# Fitting a minibinder to the strands of a DUF493 protein

The binder covers a surface of a bacterial DUF493 domain-containing protein made mostly of strands, bordered by a helix and loops. Aromatic and aliphatic side chains lie there among polar and positively charged ones.

Target sequence: MQMIFDSENNKPQIIYPCKWSYKIIGTNIQQMITAVEEIVKDLEYDLTPSNISRRGKYFSLNVNVIVPSEIVRNLIFQNLSKHSAINFVI

The starting design is a helical minibinder of 80 residues: MTPEERLEAILDLYYQDKRTTPAQKRKYARAAADAIIEDIENGGGTRSPAFNLYIILRANIGEEVFEEFDDNVIEALEAN

A model of the two together, with the target as the first chain:
Amino acid sequence: MQMIFDSENNKPQIIYPCKWSYKIIGTNIQQMITAVEEIVKDLEYDLTPSNISRRGKYFSLNVNVIVPSEIVRNLIFQNLSKHSAINFVI
Amino acid sequence: MTPEERLEAILDLYYQDKRTTPAQKRKYARAAADAIIEDIENGGGTRSPAFNLYIILRANIGEEVFEEFDDNVIEALEAN
């Protein structure tokens, strides 16, 4: 991931395209995988497992996506967050 | 300082720190996690300005450093 510092706004600026990682949390791993495939199917992505030790209640996946822009990055976040198979995205 | 202001401060400190060690990265991540948990407890959601800063910090410092705190953040989100 590539960033530049915007000294006027004192905030980093992300250079696109870039690899962005979402951690998704849900209760059904197969439904979570299906949700990811629906949402990012047209982009380059991969899934890696990630475990959350919340007494076995949740499954967690890292979703790594090559995003072409901030608009697409935010749209993916929104679509993942609202999908019924996904409880949380971080 | 508000949680958002604390997260902005942590990001600024991280960018100024030319020789950040693994221990210092963990210290920044813990402080960031504490701040975002407070924001969530105060009614912030995953769309808040504070949460956006938290996500940027995770990406800059390294997601692997933040894994240790993810359970606490998810617990806060679940509770609120």
């Amino acid at each position: 991931m590539q960033m530049i510092f915007d000294s006027e706004n004192n905030k980093p600026q992300i250079i696109y395209p870039c690899k962005w990682s979402y951690k998704i949390i849900g209760t059904n791993i197969q439904q979570m995988i299906t949700a990811v495939e629906e949402i990012v199917k047209d982009l380059e992505y991969d899934l890696t497992p990630s475990n959350i030790s919340r007494r076995g209640k949740y499954f967690s996946l890292n979703v790594n996506v090559i995003v072409p822009s901030e608009i697409v990055r935010n749209l993916i976040f929104q679509n993942l967050s609202k999908h019924s198979a996904i409880n949380f995205v971080i | 300082m508000t949680p958002e202001e604390r997260l902005e401060a942590i990001l600024d400190l991280y960018y100024q720190d030319k020789r950040t060690t693994p221990a210092q990265k963990r210290k920044y991540a813990r402080a960031a996690a504490d701040a975002i948990i407070e924001d969530i407890e105060n009614g912030g959601g995953t769309r808040s300005p504070a949460f956006n800063l938290y996500i940027i910090l995770r990406a800059n410092i390294g997601e692997e450093v933040f894994e240790e705190f993810d359970d606490n953040v998810i617990e806060a989100l679940e509770a609120n």

All structures and outcomes here are computed predictions, unverified by measurement. Each variant is made from, and compared with, the best design so far, called the parent.

## Around the target's N-terminus and Ser53

Binding to the target under Y15I and A59L is predicted to be impaired. In the parent, binder Tyr15 on helix 1 rests against target Phe5 and Pro12, while binder Ala59 on helix 3 meets target Met1 and Trp20. The variant cannot be placed reliably on the target, so either the lost ring or the added bulk could be responsible.

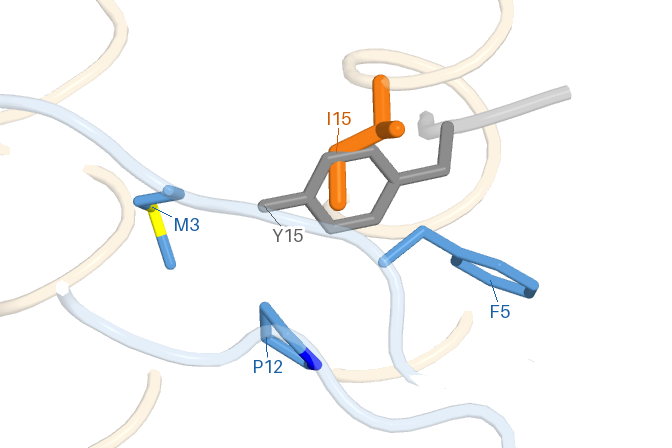
Y15I near target Met3, Phe5 and Pro12, with the old side chain gray, the new one orange and target residues blue. Each close-up shows one of several predicted models, with close polar atoms joined by dashes; the text follows the consensus of the predictions, so the two can differ.

When you put I56E and D71E into the binder, predicted affinity falls. The parent's Ile56 touches target Met3, and its Asp71, on helix 4, hydrogen-bonds to the side chain and backbone of target Ser53. No dependable arrangement emerges for the variant. A charge beside methionine is a plausible cost, though the edits are not separated here.

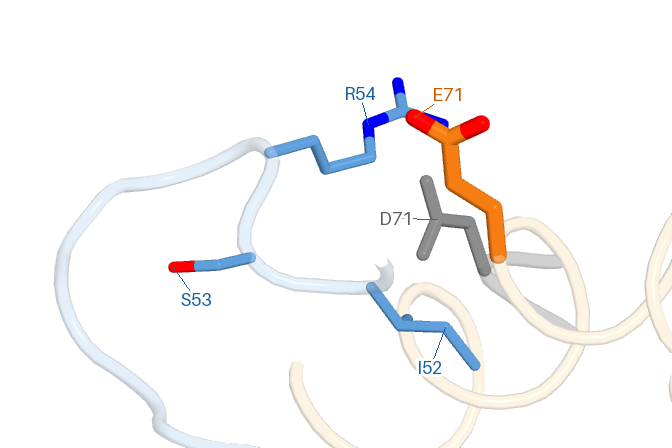
D71E beside target Ile52, Ser53 and Arg54.

Carrying D71S, the binder is expected to bind worse than the parent. Serine is shorter than aspartate and uncharged, so it may fail to keep the hydrogen bonds to target Ser53, although the modelled complex is too uncertain to show this.

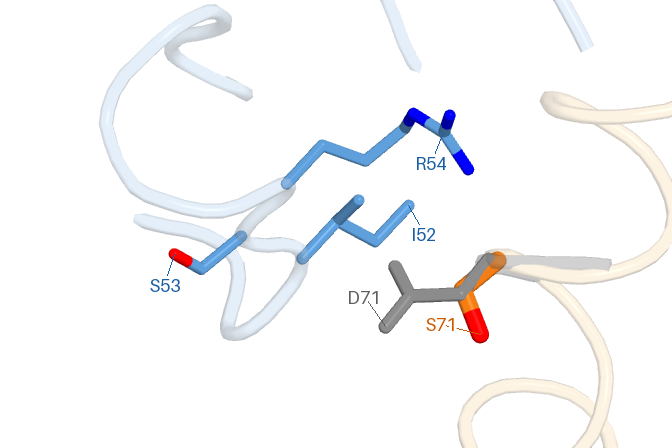
D71S beside target Ile52, Ser53 and Arg54.

Computationally, the binder carrying Y15F binds unfavorably compared with the parent. Phenylalanine keeps the ring that lay against target Phe5 and Pro12 and drops only the hydroxyl. That suggests a role for the hydroxyl, but the new contacts cannot be assigned.

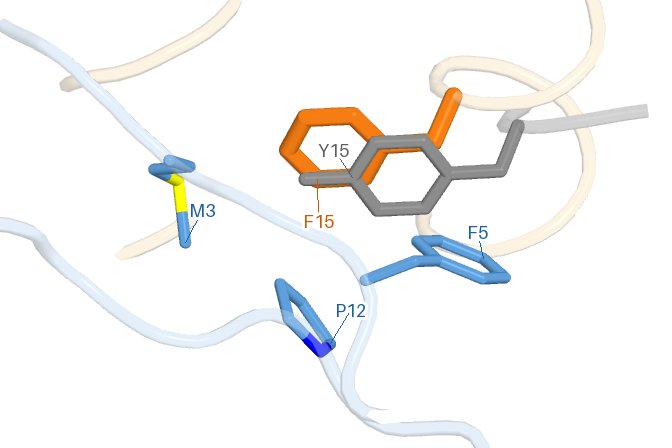
Y15F near target Met3, Phe5 and Pro12.

In silico, N60D should lower affinity for the target. Binder Asn60 lies against target Met3, and aspartate brings a similar shape with a negative charge. The variant's placement is unresolved, but shielding a charge from water against a nonpolar neighbor is generally costly.

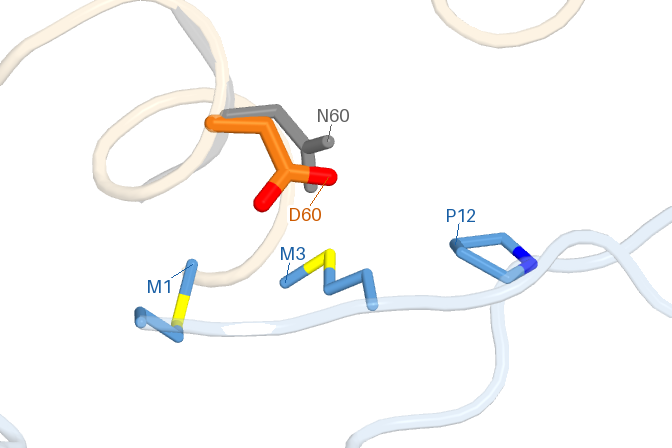
N60D, overlaid on the parent's pose, near target Met1, Met3 and Pro12.

## Helix 4 and the target's basic side chains

Binding under D70R is predicted to be impaired. Binder Asp70 forms a salt bridge with target Lys23. Arginine probably turns that attraction into repulsion, though there is no trustworthy structure of the complex to check.

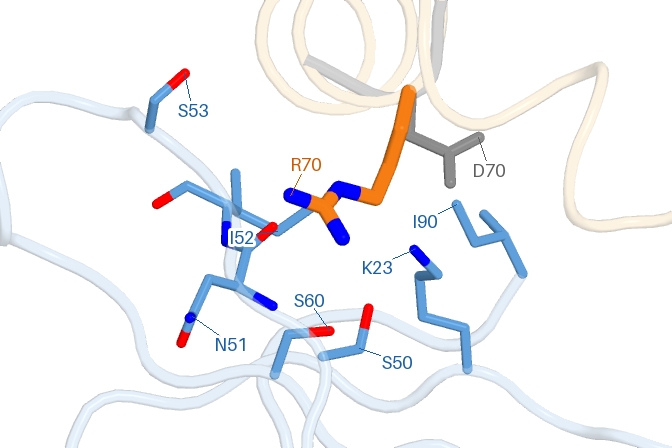
D70R, overlaid on the parent's pose, with target residues including Lys23, Ser50 and Ile90.

When you put E75Q into the binder, modelled affinity falls. Binder Glu75 leans on target Arg54, and glutamine keeps its length while removing its charge. The docking becomes uncertain, so weaker attraction to the arginine is only an inference.

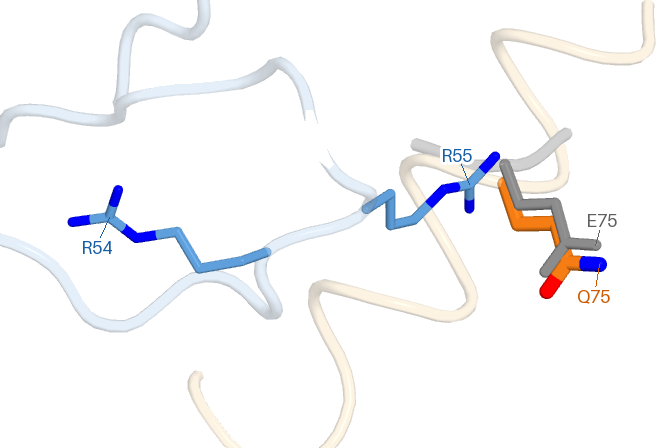
E75Q beside target Arg54 and Arg55.

Carrying E78Y, the binder is predicted to bind far better than the parent. Binder Glu78 makes salt bridges with target Arg54 and Lys57, hydrogen-bonds to target Tyr58, and touches both that ring and target Phe88. Tyrosine gives up those polar bonds, nestles among target Ile25, Tyr58, Asn87 and Phe88, and hydrogen-bonds to Asn87.

A ring probably covers this largely nonpolar patch better than a carboxylate can. Elsewhere, binder Asp71 and Ile74 gain contacts with target Tyr58, while some contacts with target Trp20 and Phe77 lapse. E78Y is carried forward.

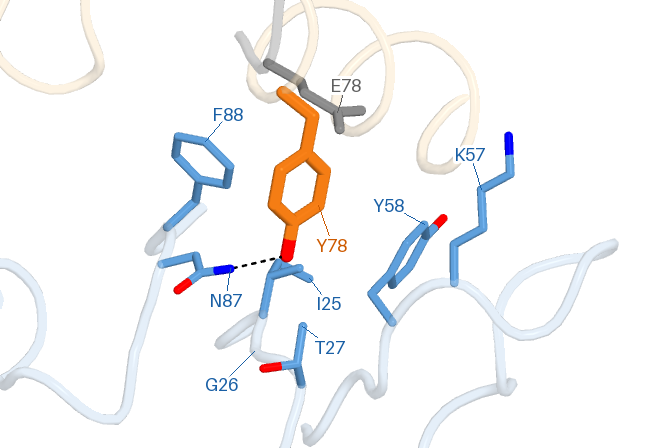
E78Y among target residues including Ile25, Tyr58, Asn87 and Phe88.

Computationally, the binder carrying E63T and D71Y binds very unfavorably compared with the new parent. Binder Glu63 rests on target Ser21, which threonine only grazes. Binder Asp71, in this parent, has a salt bridge to target Arg54 and a hydrogen bond to target Tyr58; tyrosine loses both and lies against target Ile52 and Arg54. The lost polar bonds may explain the drop, but either edit could contribute.

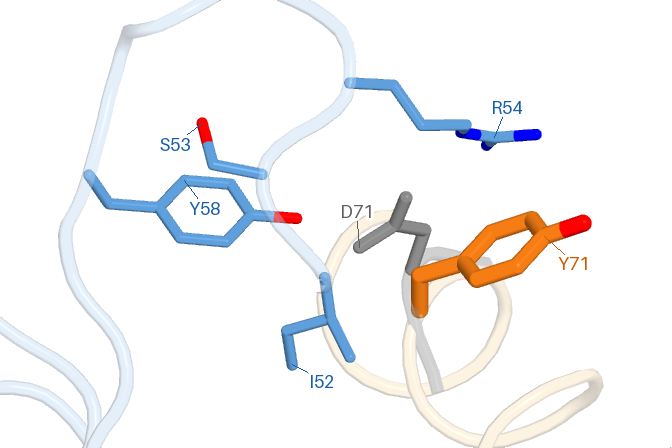
D71Y beside target Ile52, Ser53, Arg54 and Tyr58.

In silico, I74Q should lower affinity. Binder Ile74 sits among target Ile25, Tyr58 and Ile90, whereas glutamine finds no lasting partner and the binder docks differently. A polar amide seems a poor match for this hydrophobic surface.

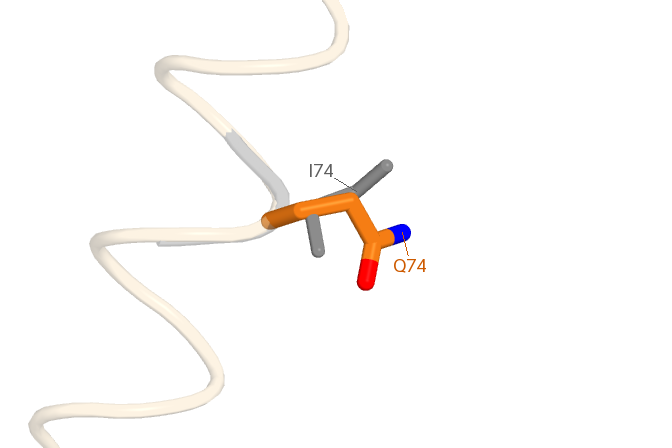
I74Q, with the parent overlaid on the variant's pose and no target residue near enough to draw.

## Helices 1 and 3, from target Phe5 to Ile90

Binding under Y15A and R58K is predicted to be impaired. Binder Ala15 still reaches target Phe5 but loses target Pro12, which binder Leu11 now touches. Binder Lys58 only brushes target Ile90, where arginine makes fuller contact. Both edits thin the packing, so this variant alone cannot assign the cost.

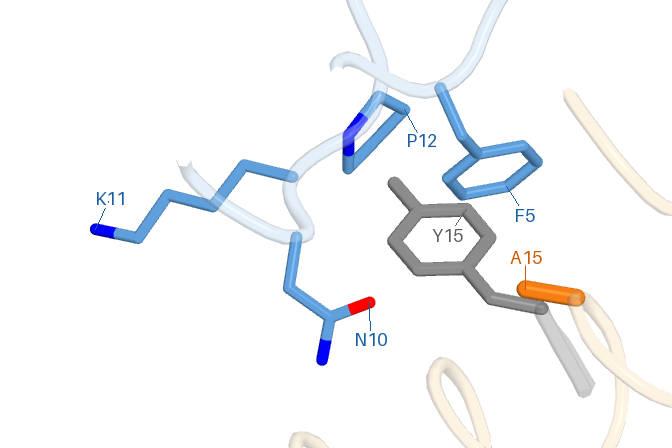
Y15A near target Phe5, Asn10, Lys11 and Pro12.

When you put R58L into the binder, predicted affinity falls sharply. Leucine removes the like-charge pairing of binder Arg58 with target Lys23, but it scarcely reaches target Ile90. Binder Glu63 and Leu77 also lose their respective contacts with target Ser21 and Ile90. A long, charged side chain apparently offers more here than the repulsion costs.

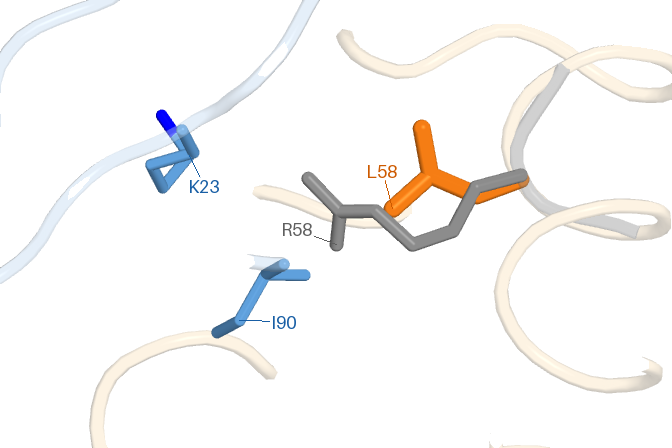
R58L beside target Lys23 and Ile90.

Carrying R58K alone, the binder is expected to bind like the parent, which stays unchanged. Lysine has as little contact with target Ile90 as leucine does, so that contact cannot explain their difference; length or positive charge may. The result also points to Y15A as the costly edit in the earlier pair.

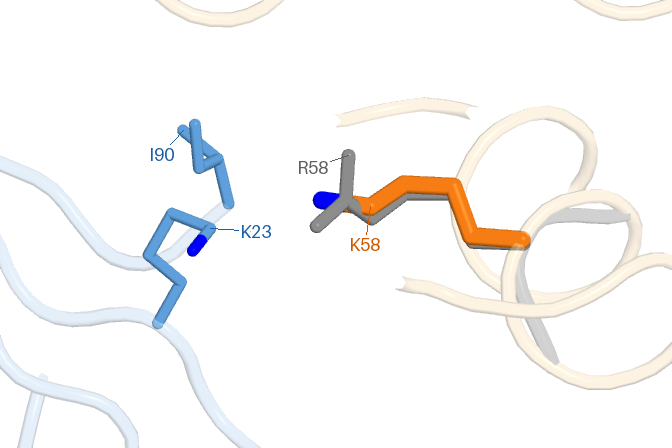
R58K beside target Lys23 and Ile90.

Computationally, the binder carrying I55R binds favorably compared with the parent. Binder Ile55 touches only target Ile90. Arginine keeps that contact, extends to target Phe77 and hydrogen-bonds to the backbone of target Val89. Its hydrocarbon stem likely does the packing while its tip satisfies a backbone carbonyl. I55R is carried forward.

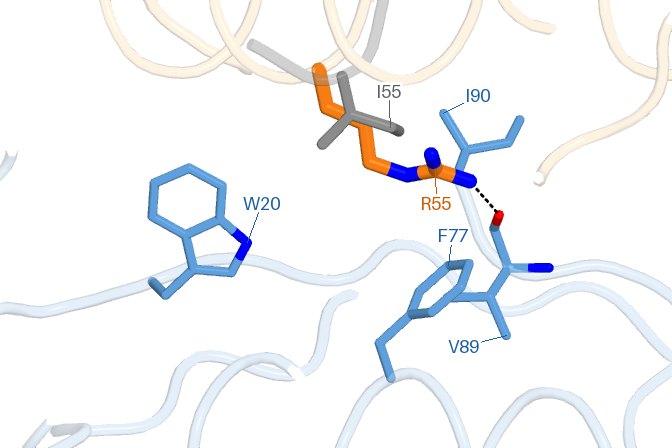
I55R among target Trp20, Phe77, Val89 and Ile90.

In silico, A59N with N60L should raise affinity. Binder Asn59 retains alanine's contacts with target Met1 and Trp20 and adds a hydrogen bond to the backbone of target Ser21. Binder Leu60 touches target Met1 and Met3, where asparagine meets only Met3. An amide suits an available backbone group and leucine suits methionines, so either or both may help. The pair joins the parent.

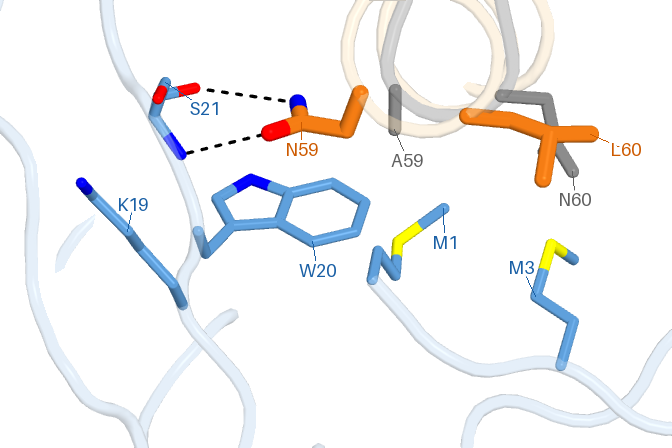
A59N and N60L near target Met1, Met3, Lys19, Trp20 and Ser21.

## Helix 4 beside target Arg54 and Tyr58

Binding under E63G and I74Y is predicted to be impaired. Binder Gly63 loses glutamate's contact with target Ser21 and may loosen the helix. Binder Tyr74 keeps target Ile25 and Tyr58 but trades Ile90 for Ile52 and Phe88. Meanwhile, binder Asp71 loses its hydrogen bond to target Tyr58, and binder Tyr78 leaves target Ile25. The larger ring may displace its neighbors, though neither edit is tested alone.

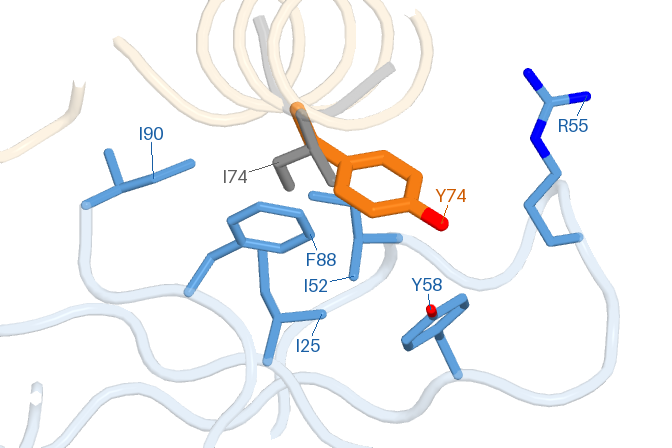
I74Y among target residues including Ile25, Ile52, Tyr58, Phe88 and Ile90.

When you put D71E into the binder, predicted affinity holds. Binder Asp71 bonds with the side chain and backbone of target Arg54 and with target Tyr58, whereas glutamate simply rests on target Ser53. The contacts do not explain why this loss is tolerated. The parent keeps aspartate.

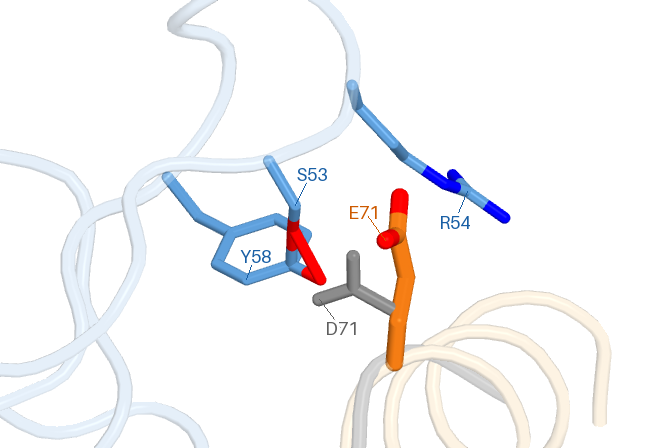
D71E beside target Ser53, Arg54 and Tyr58.

## The whole interface

The best design carries I55R, A59N, N60L and E78Y. Its interface is modelled with confidence, and it is predicted to bind far better than the start.

Final sequence: MTPEERLEAILDLYYQDKRTTPAQKRKYARAAADAIIEDIENGGGTRSPAFNLYRILRNLIGEEVFEEFDDNVIEALYAN

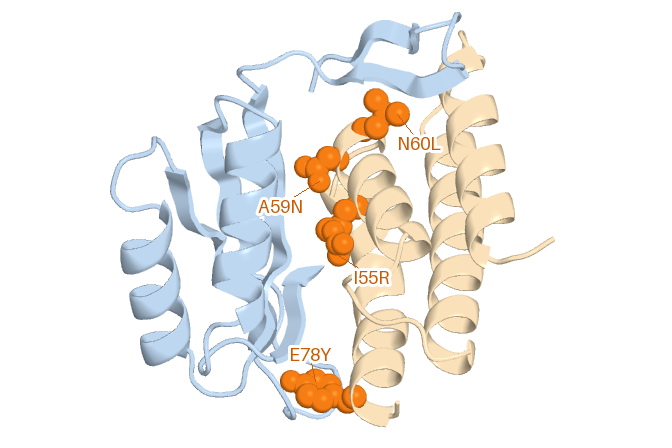
The final complex, with the target pale blue, the binder pale orange and side chains that differ from the start as orange spheres.

On binder helix 4, the predictions favor aromatic Tyr78 and aliphatic Ile74 over the hydrophobic patch around target Ile25 and Tyr58. They also favor acidic side chains at binder positions 70, 71 and 75, near target Lys23 and Arg54. In the final setting, either aspartate or glutamate serves at 71.

On binder helix 3, they favor Arg55 and the pair Asn59 and Leu60, which together combine packing with hydrogen bonds to the target's backbone, along with arginine or lysine at 58. On helix 1, they favor Tyr15, hydroxyl included, against target Phe5.

The predictions argue against trimming binder Tyr15, neutralizing or reversing those three acids, or placing leucine at 58, aspartate at 60 or glutamine at 74.